The target is the distal tail protein Dit from Eubacteriales, or possibly one domain of it: MGYPAVTINGINMFEKYKAPLTELHSVQPPEPKTFFQDIPGGDGSLDVSTVISGRPTYKRREITMKFHCEHPSNQWTTIMSEILKEFHGKEGKIIFEDDPDYYYLGRMTVSDYERAVKTGKFIITSNAEPYKYELLSSLEPWLWDPFNFIKGLIRNYGNMEVSGTKTLAIPGTERWVIPVFTTTGSVRVEHEGKSYDLKQGKSKIYSIVIKPGNNVLKFSGNGKVSVEYRGGIL

The starting design is a 76-residue minibinder: SPEYFKELLEFIKENPNDKEKVAAYFAEKGMTADMLADFILNAGDPEYEDLADEFIEHIVKLGDVEEFLELIKANQ

Backbone model:
């Protein structure tokens, strides 16, 4: 019958172009970055790959999408010109139907045109960021959350009222993220026993990192705070 | 602010054998160990990707990376 649909930059490729995938799409795992430092007078090299970051980092990963397209022969060149205009050389936000809670981001290339009388094929490749990202950020209601299973609106960290104190427990993902605070009023945040004043407007506190597991932020004062971060997995 | 990181990178390149001078410059420019880690971890933006890799490579060339990080922390 068919392979999972692909939506690129909000465009469902089957619905708009009658362009289903011809095979399952390919998402390569990202290659880890490695860095080595010579050991003067000693054997081998010292592996310093994670010394600065504190965890593995990854190169971008390749995504390959092979499409089939059925069109009347007099429309083919026009449709291919539209596809090139829309995708070739462009940044892509790519959502696969079989993994709908996440998206990939990457620069795209359209290639390998093969034309027949009433059909054609083309390939879109993307040099994508190593993580796939949660479709909804921490500021958006999550109507369907695989980590919660039952209800729609579960994580809503936008425009939280702080009147006295408020504690927020944030489950992290594999992607370590320093959240962006958007603050009005007089608010402080405490994390791991240290307290910080939050500037009006947007700010980051680089010692506050959302990591895998439970991340507790304690707010105090009077005002409103949004905690923006976007989780991601490999 | 790719320009901010490019300025820091150029200083490393100009002082390739002087971890202490580079660490002092980082402190003067407000670069903390946590900021550096975040830059390396989250350099998914095309403007930053190659810059992050080049940054790490030149820091490694300064010598003992753990010592360099301790110098940055000491100056924070």
């Amino acid at each position: 019958m068919g392979y999972p649909a692909v939506t690129i930059n909000g465009i469902n490729m089957f619905e708009k172009y009658k362009a289903p995938l011809t095979e399952l799409h390919s998402v390569q795992p990202p290659e880890p970055k490695t860095f080595f430092q010579d050991i003067p007078g000693g054997d081998g090299s010292l592996d310093v790959s994670t010394v600065i970051s504190g965890r593995p980092t990854y190169k971008r990963r390749e995504i390959t999408m092979k499409f089939h397209c059925e069109h009347p022969s007099n429309q083919w060149t026009t449709i291919m010109s539209e596809i090139l205009k829309e995708f070739h050389g462009k940044e892509g936000k790519i959502i696969f139907e079989d993994d709908p809670d996440y998206y990939y981001l990457g620069r795209m290339t359209v290639s390998d045109y093969e034309r027949a009388v009433k059909t054609g094929k083309f390939i879109i490749t993307s040099n994508a960021e190593p993580y796939k990202y949660e479709l909804l950020s921490s500021l958006e209601p999550w109507l369907w959350d695989p980590f919660n299973f039952i209800k729609g609106l579960i994580r809503n960290y936008g425009n939280m009222e702080v009147s006295g104190t408020k504690t927020l427990a944030i489950p992290g993902t594999e992607r370590w993220v320093i959240p962006v605070f958007t603050t009005t009023g007089s608010v402080r945040v405490e994390h791991e026993g240290k307290s910080y004043d939050l500037k009006q407007g947007k700010s980051k506190i680089y010692s506050i990192v959302i990591k895998p597991g439970n991340n507790v932020l304690k707010f105090s004062g009077n005002g409103k705070v949004s905690v923006e971060y976007r989780g991601g997995i490999l | 602010s790719p320009e901010y990181f490019k300025e820091l990178l150029e200083f490393i390149k100009e002082n390739p054998n002087d971890k202490e001078k580079v660490a002092a410059y980082f402190a003067e420019k407000g670069m903390t160990a946590d900021m550096l880690a975040d830059f390396i971890l989250n350099a998914g933006d095309p403007e930053y990707e190659d810059l992050a890799d080049e940054f790490i490579e030149h820091i490694v060339k300064l010598g003992d990376v753990e010592e360099f990080l301790e110098l940055i922390k000491a100056n924070q």

The site on Dit is made mostly of loops. Binder helix 3 lies against target I52, S53, R55 and a group of residues that includes I178 and Y206. Helix 4 covers target F35 and Q37 and forms two salt bridges, from binder E49 to target R60 and from binder D53 to target K33. The loop between these helices also reaches target R60, while helix 5 rests on target V51 and I52. All structures and shifts in binding described here are computed predictions, not measurements.

## Variant 1: G44Y

G44Y, in the loop between helices 3 and 4, raises predicted affinity over the starting design. The glycine offers only a backbone hydrogen bond to target R60. Tyrosine keeps that bond and adds packing against target E129 and P130, which probably outweighs the loss of a salt bridge between binder D38 and target K204. This variant becomes the running best.

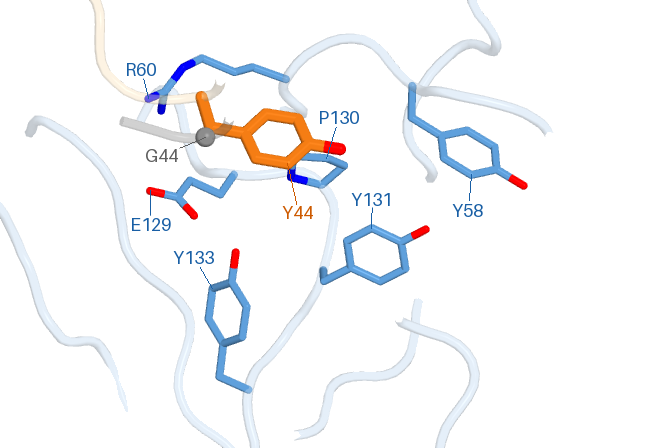
G44Y near target R60, E129 and P130, with the old side chain in gray, the new one in orange and target residues in blue. In every panel, a dashed line is a polar contact in that particular model; the text goes by what most predictions agree on, which may be fewer bonds.

## Variant 2: A37W, D38F, E49Q

With A37W and D38F in helix 3 and E49Q in helix 4, the design ranks far worse than the running best. Previously, the alanine sits against target S53, the aspartate against target I178 and Y206, and the glutamate pairs with target R60. The variant cannot be placed reliably, so crowding by the rings and loss of the salt bridge are only possible explanations.

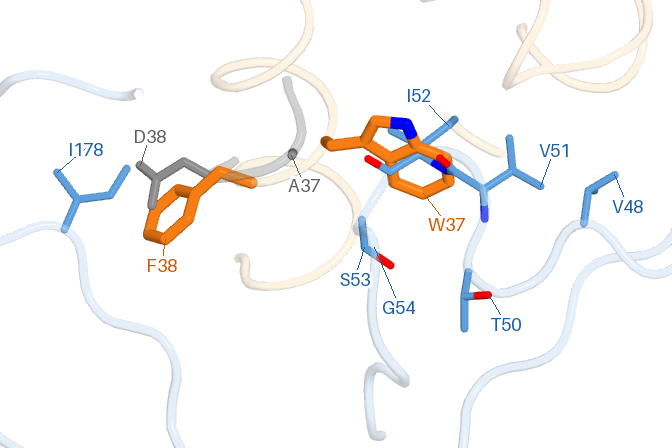
D38F and A37W overlaid on the earlier pose, near target I52, S53 and I178.

## Variant 3: G63M

Predicted binding is weaker with G63M, in the loop after helix 4. The glycine only grazes target Q37. Methionine makes a backbone hydrogen bond to it, but neighboring binder D64 loses its own. One bond replaces another, and the loop may miss the flexibility of glycine, which stays.

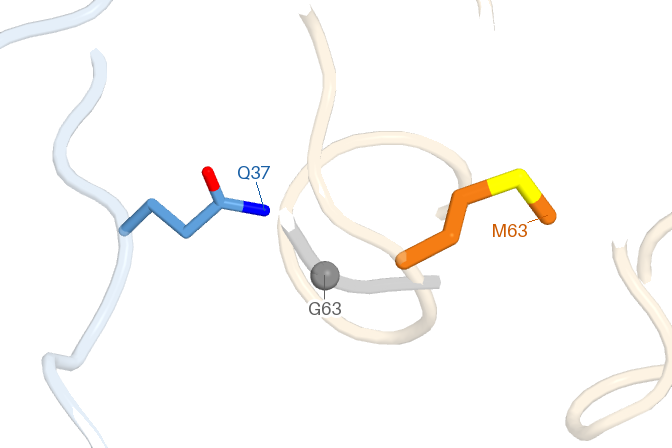
G63M beside target Q37.

## Variant 4: I59D

I59D, in helix 4, gives much lower predicted affinity. The isoleucine lies against target I52, and with aspartate the model finds no dependable binding arrangement. A carboxylate is costly to strip of water, and a hydrocarbon neighbor offers nothing in return, which likely explains the result.

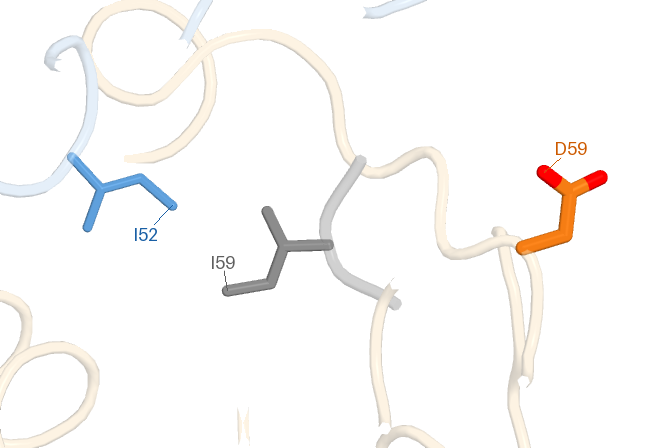
I59D overlaid on the earlier pose, next to target I52.

## Variant 5: D53L

The helix 4 change D53L is far inferior by the score. Leucine gives up the salt bridge to target K33 and leans on target F35 instead. The binder shifts, gaining hydrogen bonds to target Y206 and R55 while binder M35 and L36 lose their packing. The new hydrophobic contact seems a poor substitute for the charge pair.

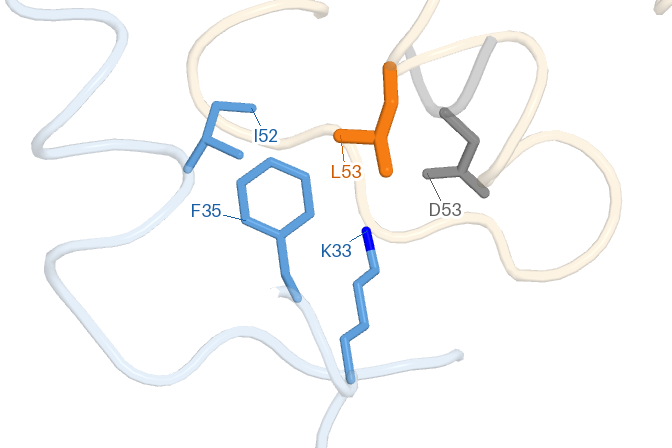
D53L with target K33, F35 and I52.

## Variant 6: D34T, A37T, I40N

Combining D34T, A37T and I40N in helix 3 makes predicted binding much weaker. In the running best, binder D34 meets target Y206 and S207, binder A37 meets target S53, and binder I40 brushes target I52. The variant has no trustworthy pose. Added polarity near target I52 and S53 may be unwelcome, but no single change can be blamed.

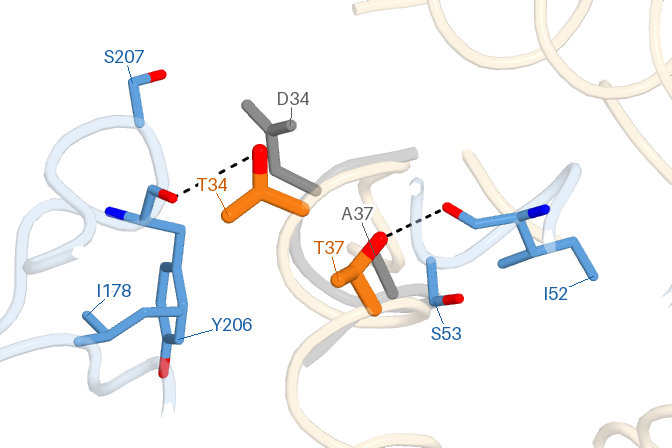
D34T and A37T with target I52, S53, Y206 and S207.

## Variant 7: I40Y, Y44S, V60R

I40Y in helix 3, Y44S in the following loop and V60R in helix 4 together rank far worse. The new tyrosine reaches target I52, and the arginine hydrogen-bonds to the backbone of target F36. Serine, however, loses the hold on target R60 and P130, and binder I59 and L69 come away from target I52. These losses plausibly exceed the gains, and binder Y44 is retained.

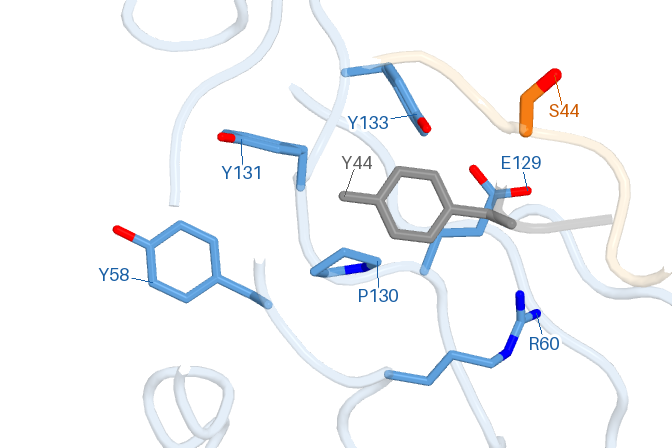
Y44S near target R60, E129 and P130.

## Variant 8: M35S, D38E, V60D

Predicted affinity is lower with M35S and D38E in helix 3 plus V60D in helix 4. Serine loses the methionine's contact with target Y206, glutamate trades packing on target I178 and Y206 for a salt bridge to target R175, and binder position 60 moves from target Q37 to V48. The whole binder sits differently, so the individual effects are hard to separate.

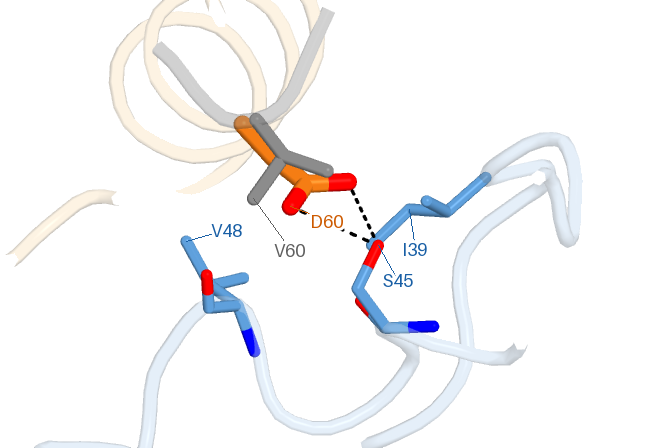
V60D near target I39, S45 and V48, with the old binder overlaid on the new pose.

## Variant 9: Y44F, E49M, D53W

The loop change Y44F, joined by E49M and D53W in helix 4, is far inferior by the score. No reliable complex emerges. Phenylalanine removes only a hydroxyl, whereas the other changes remove the acids that pair with target R60 and K33. The missing charges are the likelier cause, though this variant does not isolate them.

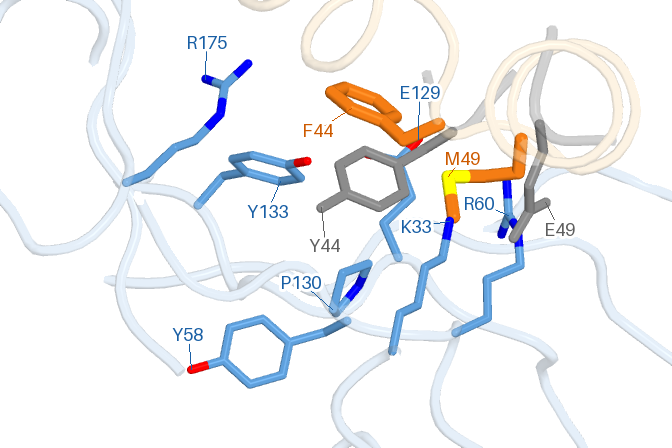
Y44F and E49M overlaid on the earlier pose, near target K33, R60, E129 and P130.

## Variant 10: L41G, D45E, V65T

L41G in helix 3, D45E in the following loop and V65T in helix 5 give stronger predicted binding. Threonine, similar in shape to valine, keeps the packing on target V51 and I52, adds target V48 and hydrogen-bonds to target Q37. Its mix of methyl and hydroxyl appears to suit this border between nonpolar and polar surface.

Glycine exchanges the leucine's packing on target S53 and R55 for a backbone hydrogen bond to R55, while binder position 45 loses its faint contact with target R60. Elsewhere, binder N42 loses its bond to target R175. The credit cannot be divided, and all three changes join G44Y in the running best.

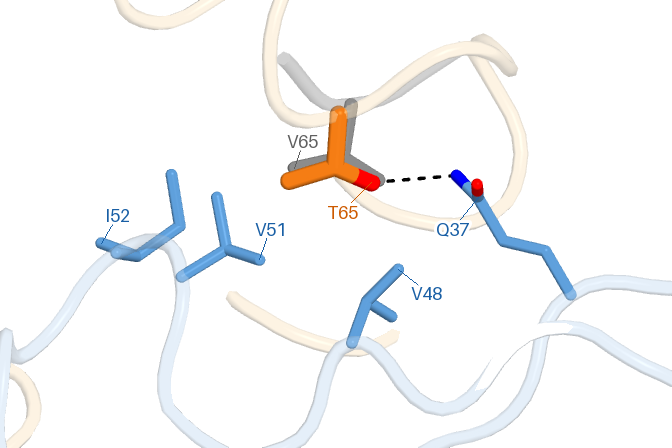
V65T among target Q37, V48, V51 and I52.

## Variant 11: I56K

I56K, in helix 4, leaves predicted affinity about the same. Lysine's carbon chain covers target F35 and I52 as isoleucine does, and its amine bonds to the backbone of target V48 and S49. The cost of partly burying a charge may cancel those bonds. The running best keeps its isoleucine.

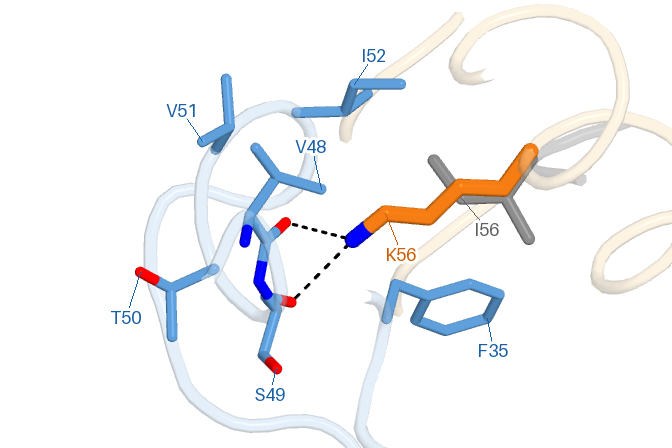
I56K with target F35, V48, S49 and I52.

## Variant 12: A37M, Y44S, E66F

The design ranks far worse with A37M in helix 3, Y44S in the loop and E66F in helix 5. The original residues touch target S53, the E129 and P130 patch, and V51, respectively, but the new placement is too uncertain to read. As in variant 2, a larger residue at binder position 37 may not fit, and serine again removes the loop's aromatic ring.

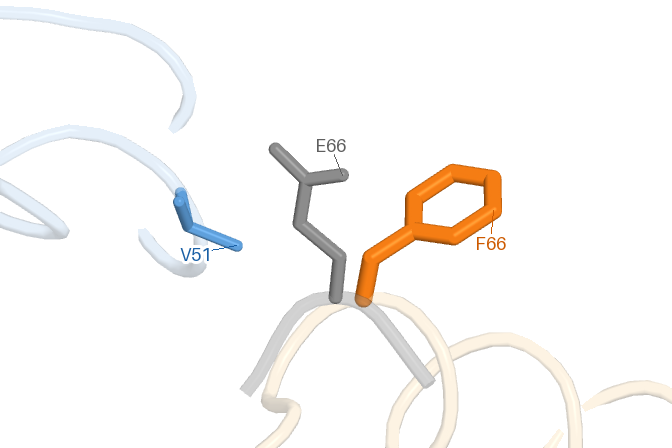
E66F overlaid on the earlier pose, beside target V51.

## Variant 13: M35I, G41D, E49Q

M35I and G41D in helix 3, with E49Q in helix 4, lower predicted affinity sharply. Isoleucine preserves the contact with target Y206. Aspartate, though, loses the backbone bond to target R55, and neutral glutamine loses both the salt bridge and the packing with target R60. Either loss could contribute.

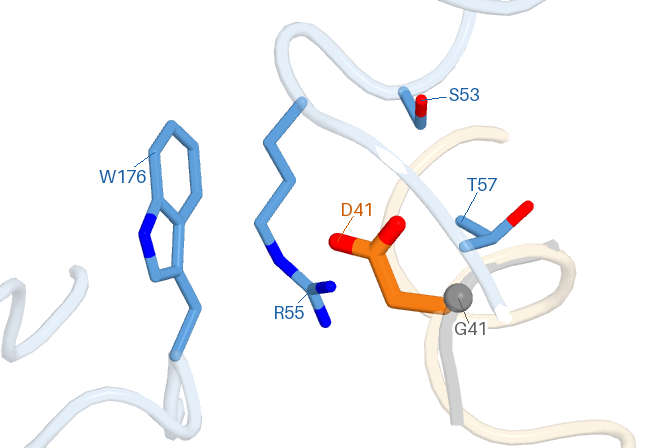
G41D near target S53, R55, T57 and W176.

## Variant 14: I40F

On its own, I40F in helix 3 is inferior by the score. Both side chains rest on target I52. Elsewhere, binder G63 gains a backbone bond to target Q37, and binder V60 parts from target V48. These contacts do not clearly explain the decline.

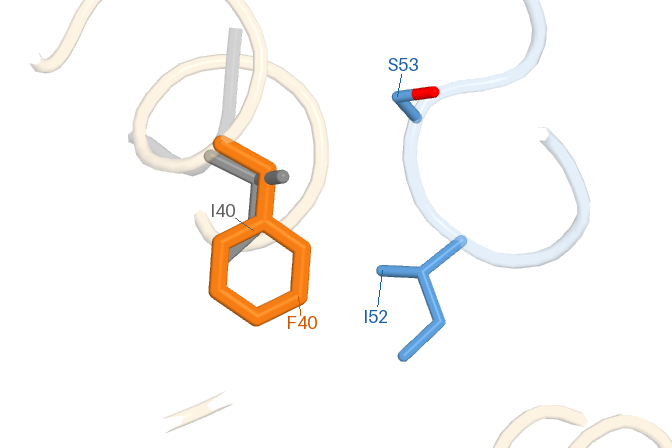
I40F beside target I52 and S53.

## Variant 15: D53R

Reversing a helix 4 charge with D53R makes predicted binding far weaker. Arginine cannot pair with target K33 and only skims target F35. The salt bridge from binder E49 to target R60 also disappears, as does the hydrogen bond from binder T65 to target Q37. Together with D53L, this suggests that the position needs a negative charge.

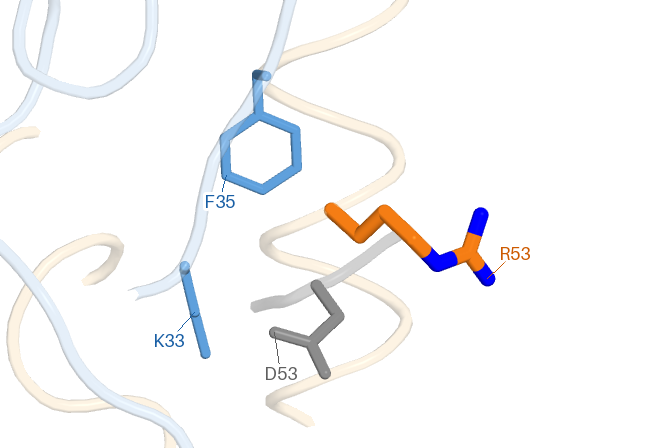
D53R with target K33 and F35.

## Variant 16: K19P, P46E, I56M

K19P in helix 2, with P46E and I56M in helix 4, ranks better than the running best. Binder positions 19 and 46 have no lasting contact with the target before or after. Methionine keeps the packing on target F35 and I52, where its flexible, uncharged chain may fit more comfortably. Binder Y44 also reaches target Y131, and binder G63 gains a backbone bond to target Q37. I56M is the only change at the interface, but indirect effects of the others cannot be excluded. All three are kept.

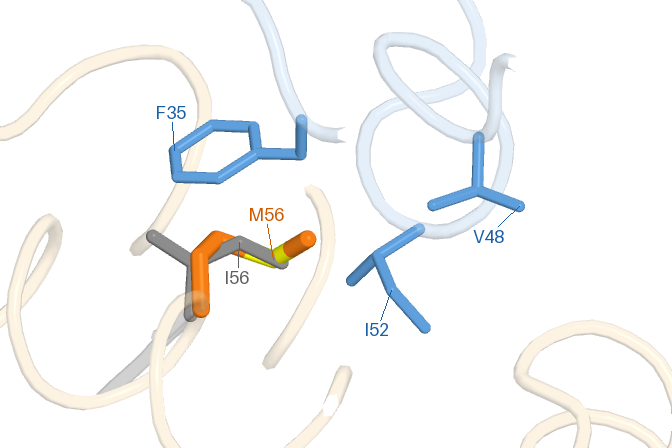
I56M with target F35, V48 and I52.

## The resulting design

Variant 16 is the best overall and ranks far better than the start, with a confidently predicted interface. It carries K19P, L41G, G44Y, D45E, P46E, I56M and V65T.

Its sequence is: SPEYFKELLEFIKENPNDPEKVAAYFAEKGMTADMLADFIGNAYEEEYEDLADEFMEHIVKLGDTEEFLELIKANQ

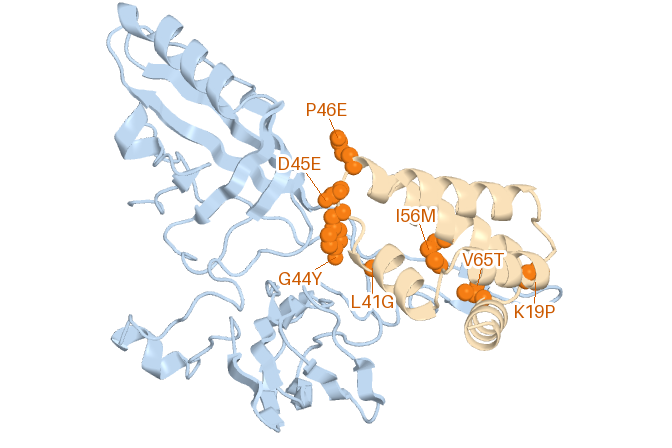
The final complex, with the target in pale blue, the binder in pale orange and side chains that differ from the start as orange spheres.

The predictions favor a binder that covers target F35, V51 and I52 with nonpolar side chains, here L36, I40, M56 and L69. Beside that patch they favor acids at binder positions 49 and 53, facing target R60 and K33, with the evidence most direct for 53. Tyrosine at binder position 44, spread over target E129, P130 and Y131, is the one gain shown by a change made alone. Binder G41 and T65 supply hydrogen bonds to target R55 and Q37, though their support, like that for M56, comes from combined changes. Binder D34, M35 and D38 complete the interface around target Y206 and I178.

On the binder, the predictions disfavor aspartate at 59, leucine or arginine at 53, phenylalanine at 40 and methionine at 63. More tentatively, they favor keeping position 37 small, since every variant that enlarges it ranks far worse, always alongside other changes. In general, they reward added packing that leaves the salt bridges to target K33 and R60 intact.